Scientist: How does a small protein grip a site where acids, bases and hydrophobic side chains all lie close together? That is the problem posed by this bacterial polymerase nucleotidyl transferase domain-containing protein.

The target sequence is: MIAPSRIRALSRRIAEEFRPERIILFGSYASGRAREDSDVDLLVVMPFEGKGARKAAEILNRVEPDFPVDVIVRSPRQMRERLASADFFLREVVKKGRVLYEAAHP

The starting minibinder, 67 residues long, is: MSESPEYREGLAVILRMIRRWLRREGIEISEEEAKRLVEELAKDPSLRRQLPPIVRYEVEDFLGIDQ

Structure prediction before any mutation:
Amino acid sequence: MIAPSRIRALSRRIAEEFRPERIILFGSYASGRAREDSDVDLLVVMPFEGKGARKAAEILNRVEPDFPVDVIVRSPRQMRERLASADFFLREVVKKGRVLYEAAHP
Amino acid sequence: MSESPEYREGLAVILRMIRRWLRREGIEISEEEAKRLVEELAKDPSLRRQLPPIVRYEVEDFLGIDQ
Repeated sequence: MIAPSRIRALSRRIAEEFRPERIILFGSYASGRAREDSDVDLLVVMPFEGKGARKAAEILNRVEPDFPVDVIVRSPRQMRERLASADFFLREVVKKGRVLYEAAHP
Repeated sequence: MSESPEYREGLAVILRMIRRWLRREGIEISEEEAKRLVEELAKDPSLRRQLPPIVRYEVEDFLGIDQ
């Protein structure tokens, strides 16, 4: 099991390097149902070009976490559009996730 | 050259998610087998529905499949 302080430290490092709008912890670590083989699941909300998986790869290559973590990247526009539609996965992430970082407004 | 470095980096994330999911199911596959599985997932909606929600969500986004 990954200690909460390690998850917070990872979130802080991503925030420092990438200056996202928000980082949301979701999945089993957010719900308290994590097991020994569970990954840490993070949604990073920030602007980017191309595919979210490509930006996720950039984040992972830069911060090089020493524990299993999945990073999903969505832009603020994608968040607004998908939450306004029937994107049930993203609605669950927002509803049940825990915000680890949120930028002050510019 | 058919694959940019950026495409390969994104694909690696997708393949890692798939391989990790299958490993938890007791199934080990090679990277090449995982690439072929992604090709099959692109063609087959019922196969995609068998994926865990997070994996399906990322696979479909990477492939440009609208929901």

Colleague: Everything I say about structures and binding comes from computer prediction, not laboratory measurement. The binder's first helix runs from the target's R54, past its A53 and A57, to its acidic D39 and D70. The fourth helix covers the target's hydrophobic F26, I72 and F89 and reaches its basic K51, R74 and R82. Every mutation is in the binder, and each mutant is compared with the parent sequence, the best design so far.

Scientist: Would R24->K disrupt binding to the target?

Colleague: No, it is predicted to enhance binding greatly, and this mutant becomes the parent sequence. Both side chains reach from the first helix to form a salt bridge with target D39 and a hydrogen bond to the backbone of target D37. Elsewhere, binder V13 and R20 gain contact with target A56 and P68 respectively, while binder R16 loses its salt bridge to target D70. The shorter lysine may let the helix settle differently, though its own contacts don't explain the gain.

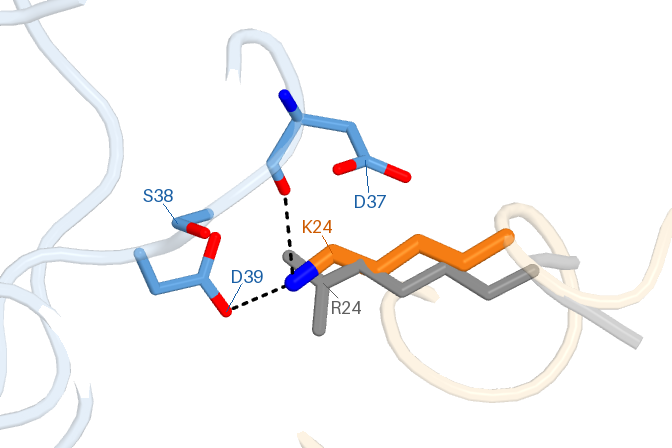
R24->K beside target D37, S38 and D39, with the old side chain gray, the new one orange and target residues blue. Each close-up shows one of several predicted models, with close polar atoms joined by dashes; the text counts only contacts that most of the models share.

Scientist: How would I54->L change the interaction with the target?

Colleague: It likely wouldn't change it, according to the prediction, so the parent sequence stays. Isoleucine, in the fourth helix, rests against target F26, D41, D70, I72 and F89. Leucine keeps all but D41, although the contacts just gained by binder V13 and R20 disappear. Its similar size and hydrophobicity probably make it an adequate substitute.

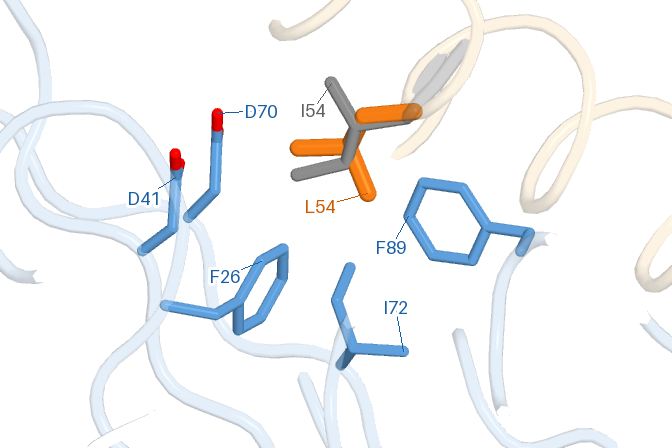
I54->L among target F26, D41, D70, I72 and F89.

Scientist: Does E6->D/E9->V/G10->A weaken binding?

Colleague: Yes, predicted binding falls sharply. In the parent's first helix, E6 lies against target R54, E9 grazes target R54 and A57, and G10 grazes target A53 and R54. The mutant cannot be placed reliably on the target, so there are no new contacts to read, and no single mutation can take the blame.

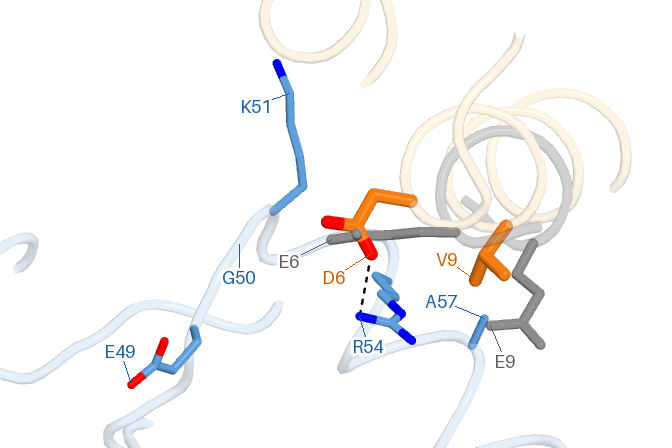
E6->D and E9->V near target K51, R54 and A57.

Scientist: Would E6->D alone disrupt binding?

Colleague: No, modelled binding looks undisturbed, and the parent sequence is kept. Aspartate still touches target R54 and adds a salt bridge to it, while binder R20 loses contact with target P68. This suggests that the preceding loss involves E9->V, G10->A or the combination.

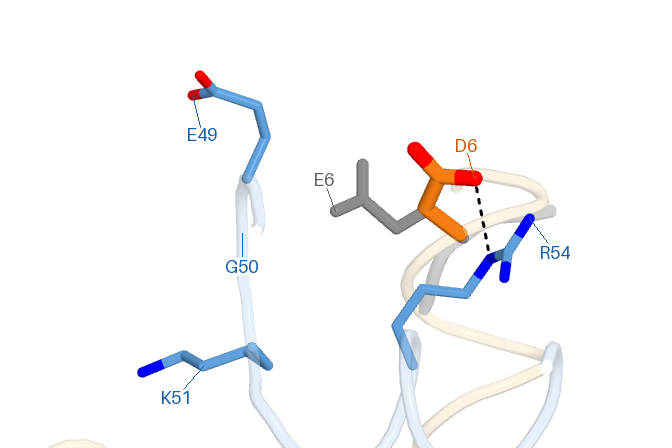
E6->D with target E49, G50, K51 and R54.

Scientist: How would M17->Y change the interaction?

Colleague: It is expected to weaken it severely. Methionine extends from the first helix to lie against target D70, whereas tyrosine yields no dependable bound arrangement. A rigid ring may not fit where a flexible chain does.

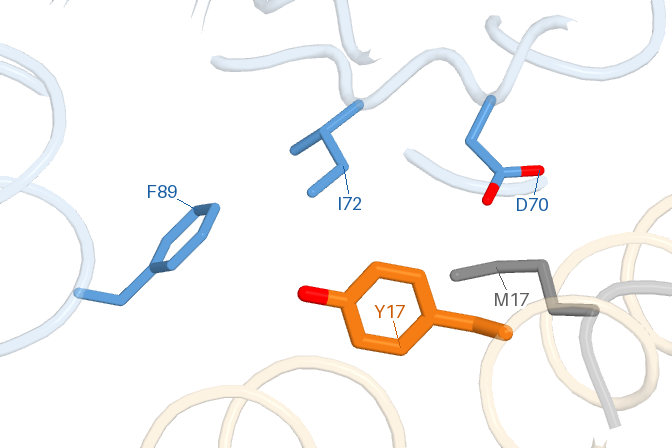
M17->Y near target D70, I72 and F89.

Scientist: Does E6->V weaken binding?

Colleague: Yes, by a wide margin in the prediction. Glutamate meets target R54, but with valine the binder's placement is uncertain. Since both acids are tolerated, I infer that this position benefits from a negative charge beside that arginine. Valine is also a poor helix former, but so is the tolerated aspartate.

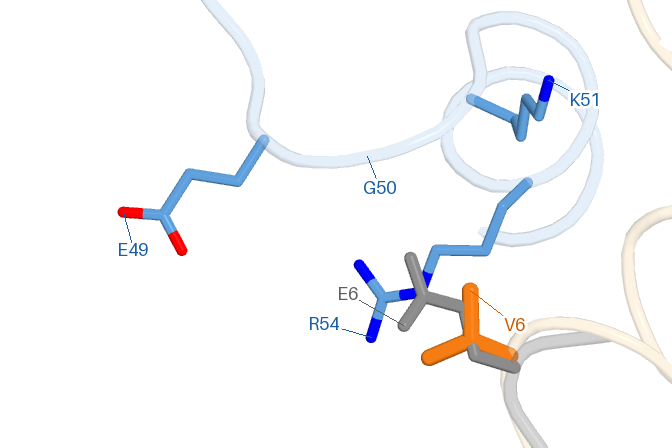
E6->V with target E49, G50, K51 and R54.

Scientist: Would M17->K disrupt binding to the target?

Colleague: Yes, computed binding is badly disrupted. Methionine's neighbor is target D70, so a salt bridge might seem within reach, yet no trustworthy complex emerges. Taken with tyrosine, this suggests that the position needs a side chain that is both flexible and nonpolar.

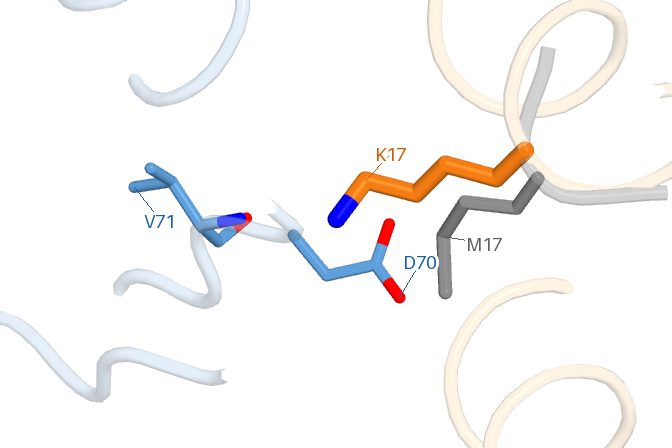
M17->K laid onto the parent's pose, beside target D70 and V71.

Scientist: How would E6->D/I27->K/R36->E change the interaction?

Colleague: It is predicted to strengthen it greatly, and all three mutations enter the parent sequence. Binder D6 keeps its contact with target R54 and adds the salt bridge. Binder positions 27, in a loop, and 36, in the second helix, make no lasting contact with the target before or after.

Scientist: Is the salt bridge responsible, then?

Colleague: Probably not alone, since E6->D by itself makes little difference. The other mutations might influence the binder's fold or charge distribution, but the contacts leave the gain unexplained.

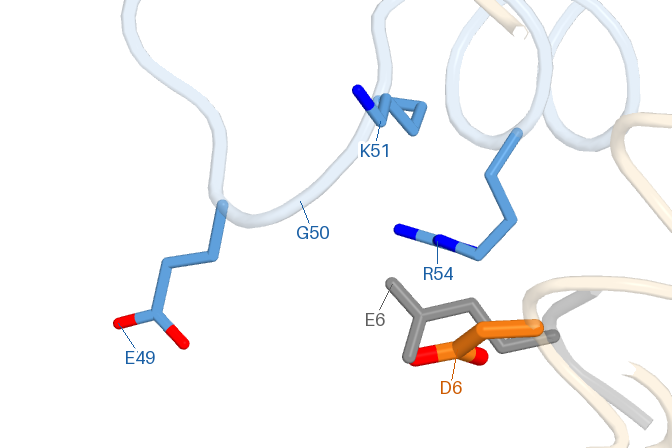
The E6->D mutation of this mutant, near target K51 and R54.

Scientist: Does I54->V/E58->D/F62->E weaken binding?

Colleague: Yes, the predicted loss is large. All three lie in the fourth helix. The smaller valine holds target I72 and F89 but gives up F26, D41 and D70. Binder D58 keeps the salt bridge to target R74 while trading target I72 for A53. Binder E62 still touches target K51 and adds a salt bridge to target R54. The whole binder shifts, with its V13 moving from target A56 and A57 to A53. Thinner packing and the new charge pair could both contribute.

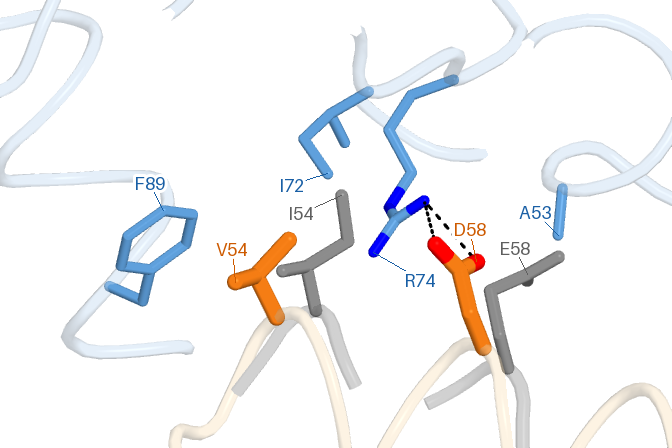
I54->V and E58->D near target A53, I72, R74 and F89, with the parent laid onto the new pose.

Scientist: Would E3->N/R49->A/I54->L disrupt binding?

Colleague: No, binding looks undisturbed in the model, and the parent sequence stands. Binder positions 3, in a loop, and 49, in the third helix, have no stable target partner in either version. Leucine again misses only target D41. Salt bridges from binder D6 to target R54 and from binder D61 to target R82 also vanish, so neither seems essential here.

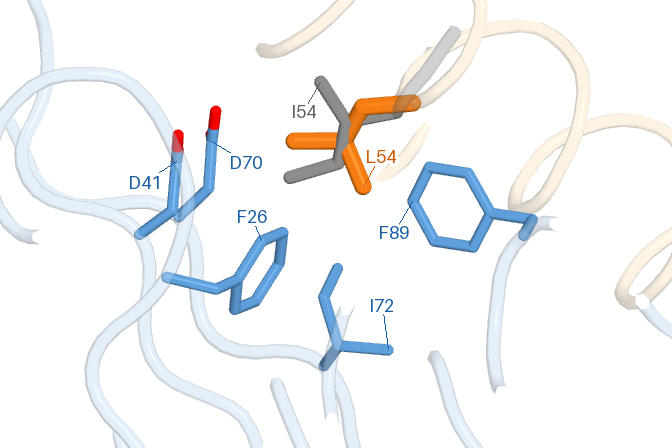
The I54->L mutation of this mutant, with target F26, I72 and F89.

Scientist: How would Y57->V change the interaction?

Colleague: It would weaken it, the prediction says. This fourth-helix tyrosine lies against target R74, D87, F89 and L90 and hydrogen-bonds to D87. Valine reaches only F89, and binder D61 loses its backbone hydrogen bond with target K51. Valine is probably too short to span this partly polar, partly hydrophobic patch.

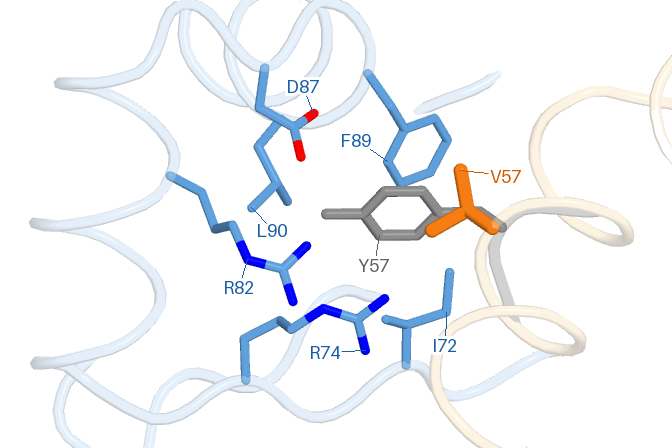
Y57->V among target R74, D87, F89 and L90.

Scientist: Does K24->H/Y57->S/G64->Y weaken binding?

Colleague: Yes, it is expected to weaken it greatly. Histidine, usually uncharged, touches target D37 but loses lysine's hydrogen bond there and its salt bridge to target D39. Serine hydrogen-bonds to target R74 and touches F89, but leaves D87 and L90. In a binder loop, Y64 leans on target K51, which glycine only brushes. Binder V13 loses target A56, the backbone bond with target K51 passes from binder D61 to F62, and D61 bonds to target Q78. The additions apparently don't offset the losses, but I can't separate the mutations' effects.

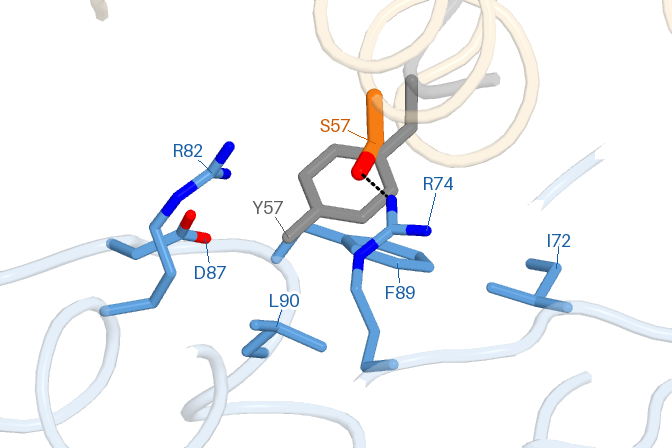
Y57->S among target R74, D87, F89 and L90.

Scientist: Would Y57->F disrupt binding to the target?

Colleague: Yes, predicted binding suffers heavily, although only a hydroxyl is removed. The ring now lies against target R74 and R82, losing D87, F89 and L90. Binder M17 and I54 lose contact with target D70 and D41 respectively, and binder K24 loses its hydrogen bond to target D37. The hydroxyl's bond to target D87 may hold the ring in place, and valine and serine lack that bond too.

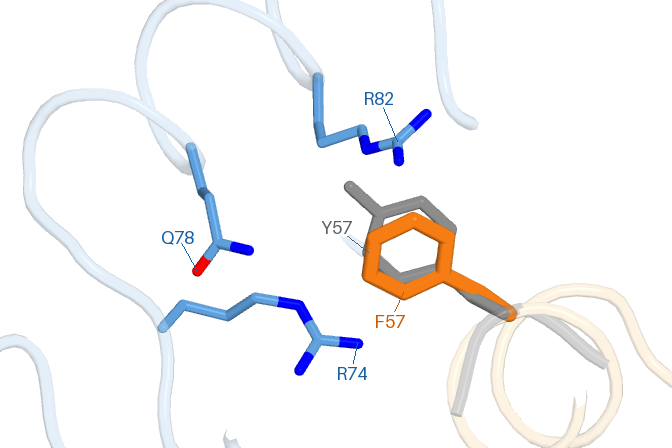
Y57->F near target R74, Q78 and R82, with the parent laid onto the new pose.

Scientist: How would G10->E/I54->N/D61->A change the interaction?

Colleague: It would weaken it drastically, as modelled, leaving no reliable picture of the complex. Judging from the parent, glutamate adds bulk near target A53 and R54, asparagine brings a polar group to target F26, I72 and F89, and alanine removes the acid paired with target R74 and R82. Any of these could be costly.

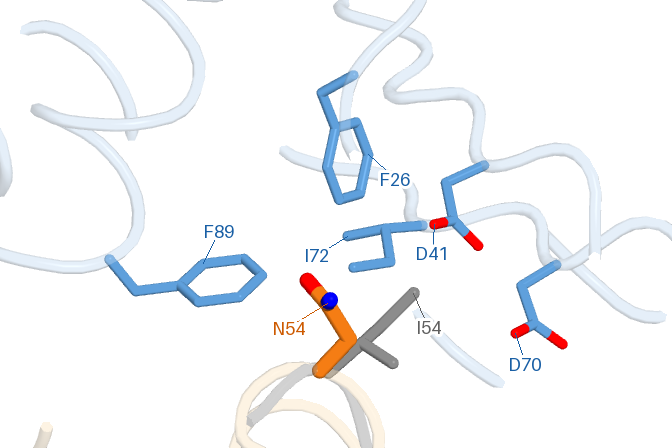
I54->N laid onto the parent's pose, among target F26, I72 and F89.

Scientist: Does I54->L alone weaken binding in the current parent sequence?

Colleague: No, computed binding looks unaffected, and isoleucine stays. Leucine once more keeps every partner except target D41, while binder D61 loses its salt bridge to target R82. Covering the hydrophobic patch seems to matter more than where the side chain branches.

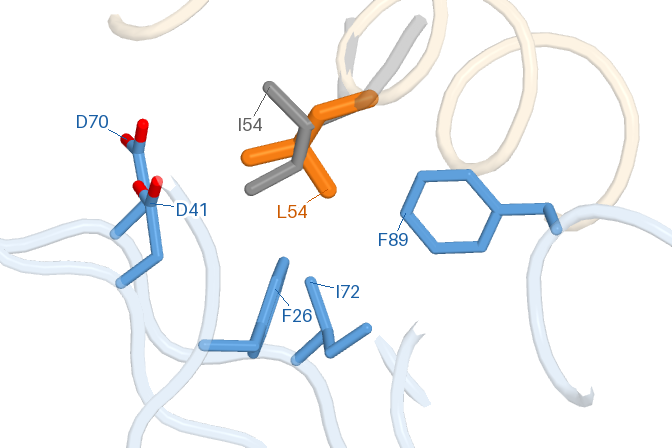
I54->L beside target F26, D41, D70, I72 and F89.

Scientist: Would P53->D/I54->L/D61->L disrupt binding?

Colleague: Yes, severe disruption is predicted, and the mutant's position on the target is unresolved. Since I54->L is tolerated alone, suspicion falls on its companions. One puts a charge where proline meets target F89, and the other puts a hydrophobic group where aspartate pairs with target R74 and R82. Either mismatch, or both, could be responsible.

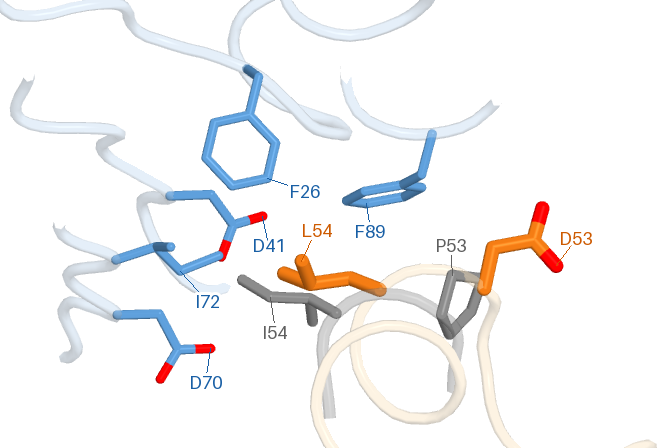
P53->D and I54->L near target F26, I72 and F89.

Scientist: How would G64->W change the interaction?

Colleague: It is predicted to weaken it greatly. Tryptophan rests on target K51, which glycine scarcely reaches, and binder V13 loses target A56. Those small changes don't account for so large a drop. The loop may need glycine's flexibility or small size, which would also fit the mutant containing G64->Y.

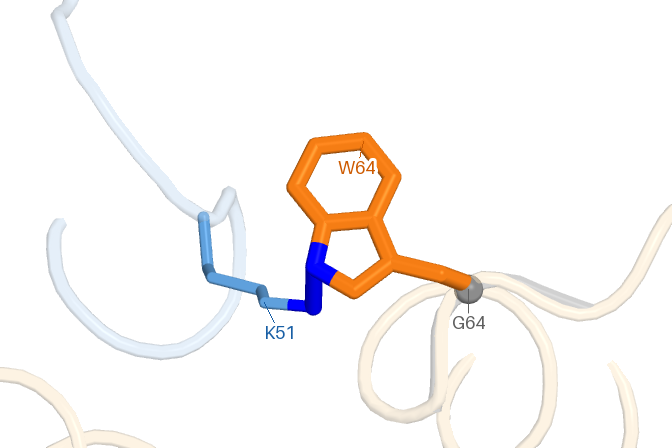
G64->W beside target K51.

Scientist: Which design comes out best overall?

Colleague: The one carrying E6->D/R24->K/I27->K/R36->E. It is predicted to bind far better than the starting design, and its interface is modelled with confidence.

Its sequence is: MSESPDYREGLAVILRMIRRWLRKEGKEISEEEAKELVEELAKDPSLRRQLPPIVRYEVEDFLGIDQ

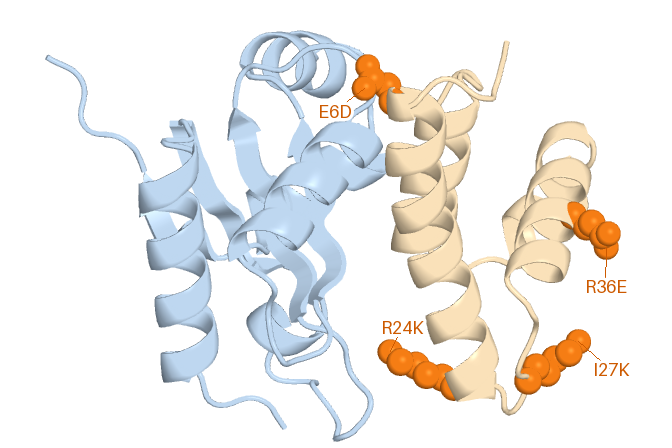
The whole final complex, with the target pale blue, the binder pale orange and side chains that differ from the start as orange spheres.

Scientist: So what does this target want from a binder?

Colleague: On the binder's first helix, the predictions favor an acid at 6 facing target R54, methionine at 17, and lysine over arginine at 24 beside target D37 and D39. Binder V13 and I14 cover the target's alanines, and binder R20 pairs with target D39 and D70, though no mutant tests those positions.

On the fourth helix, they favor isoleucine or leucine at 54 against target F26, I72 and F89, and tyrosine at 57, with its hydroxyl available to target D87. The best design also keeps binder P53 and F62 for packing and the acids E58 and D61 facing target R74, and it carries K27 and E36 off the interface, but the evidence for these comes only from combined mutations.

The predictions argue against valine at binder position 6, tyrosine or lysine at 17, tryptophan at 64, and replacing Y57, even with something as similar as phenylalanine.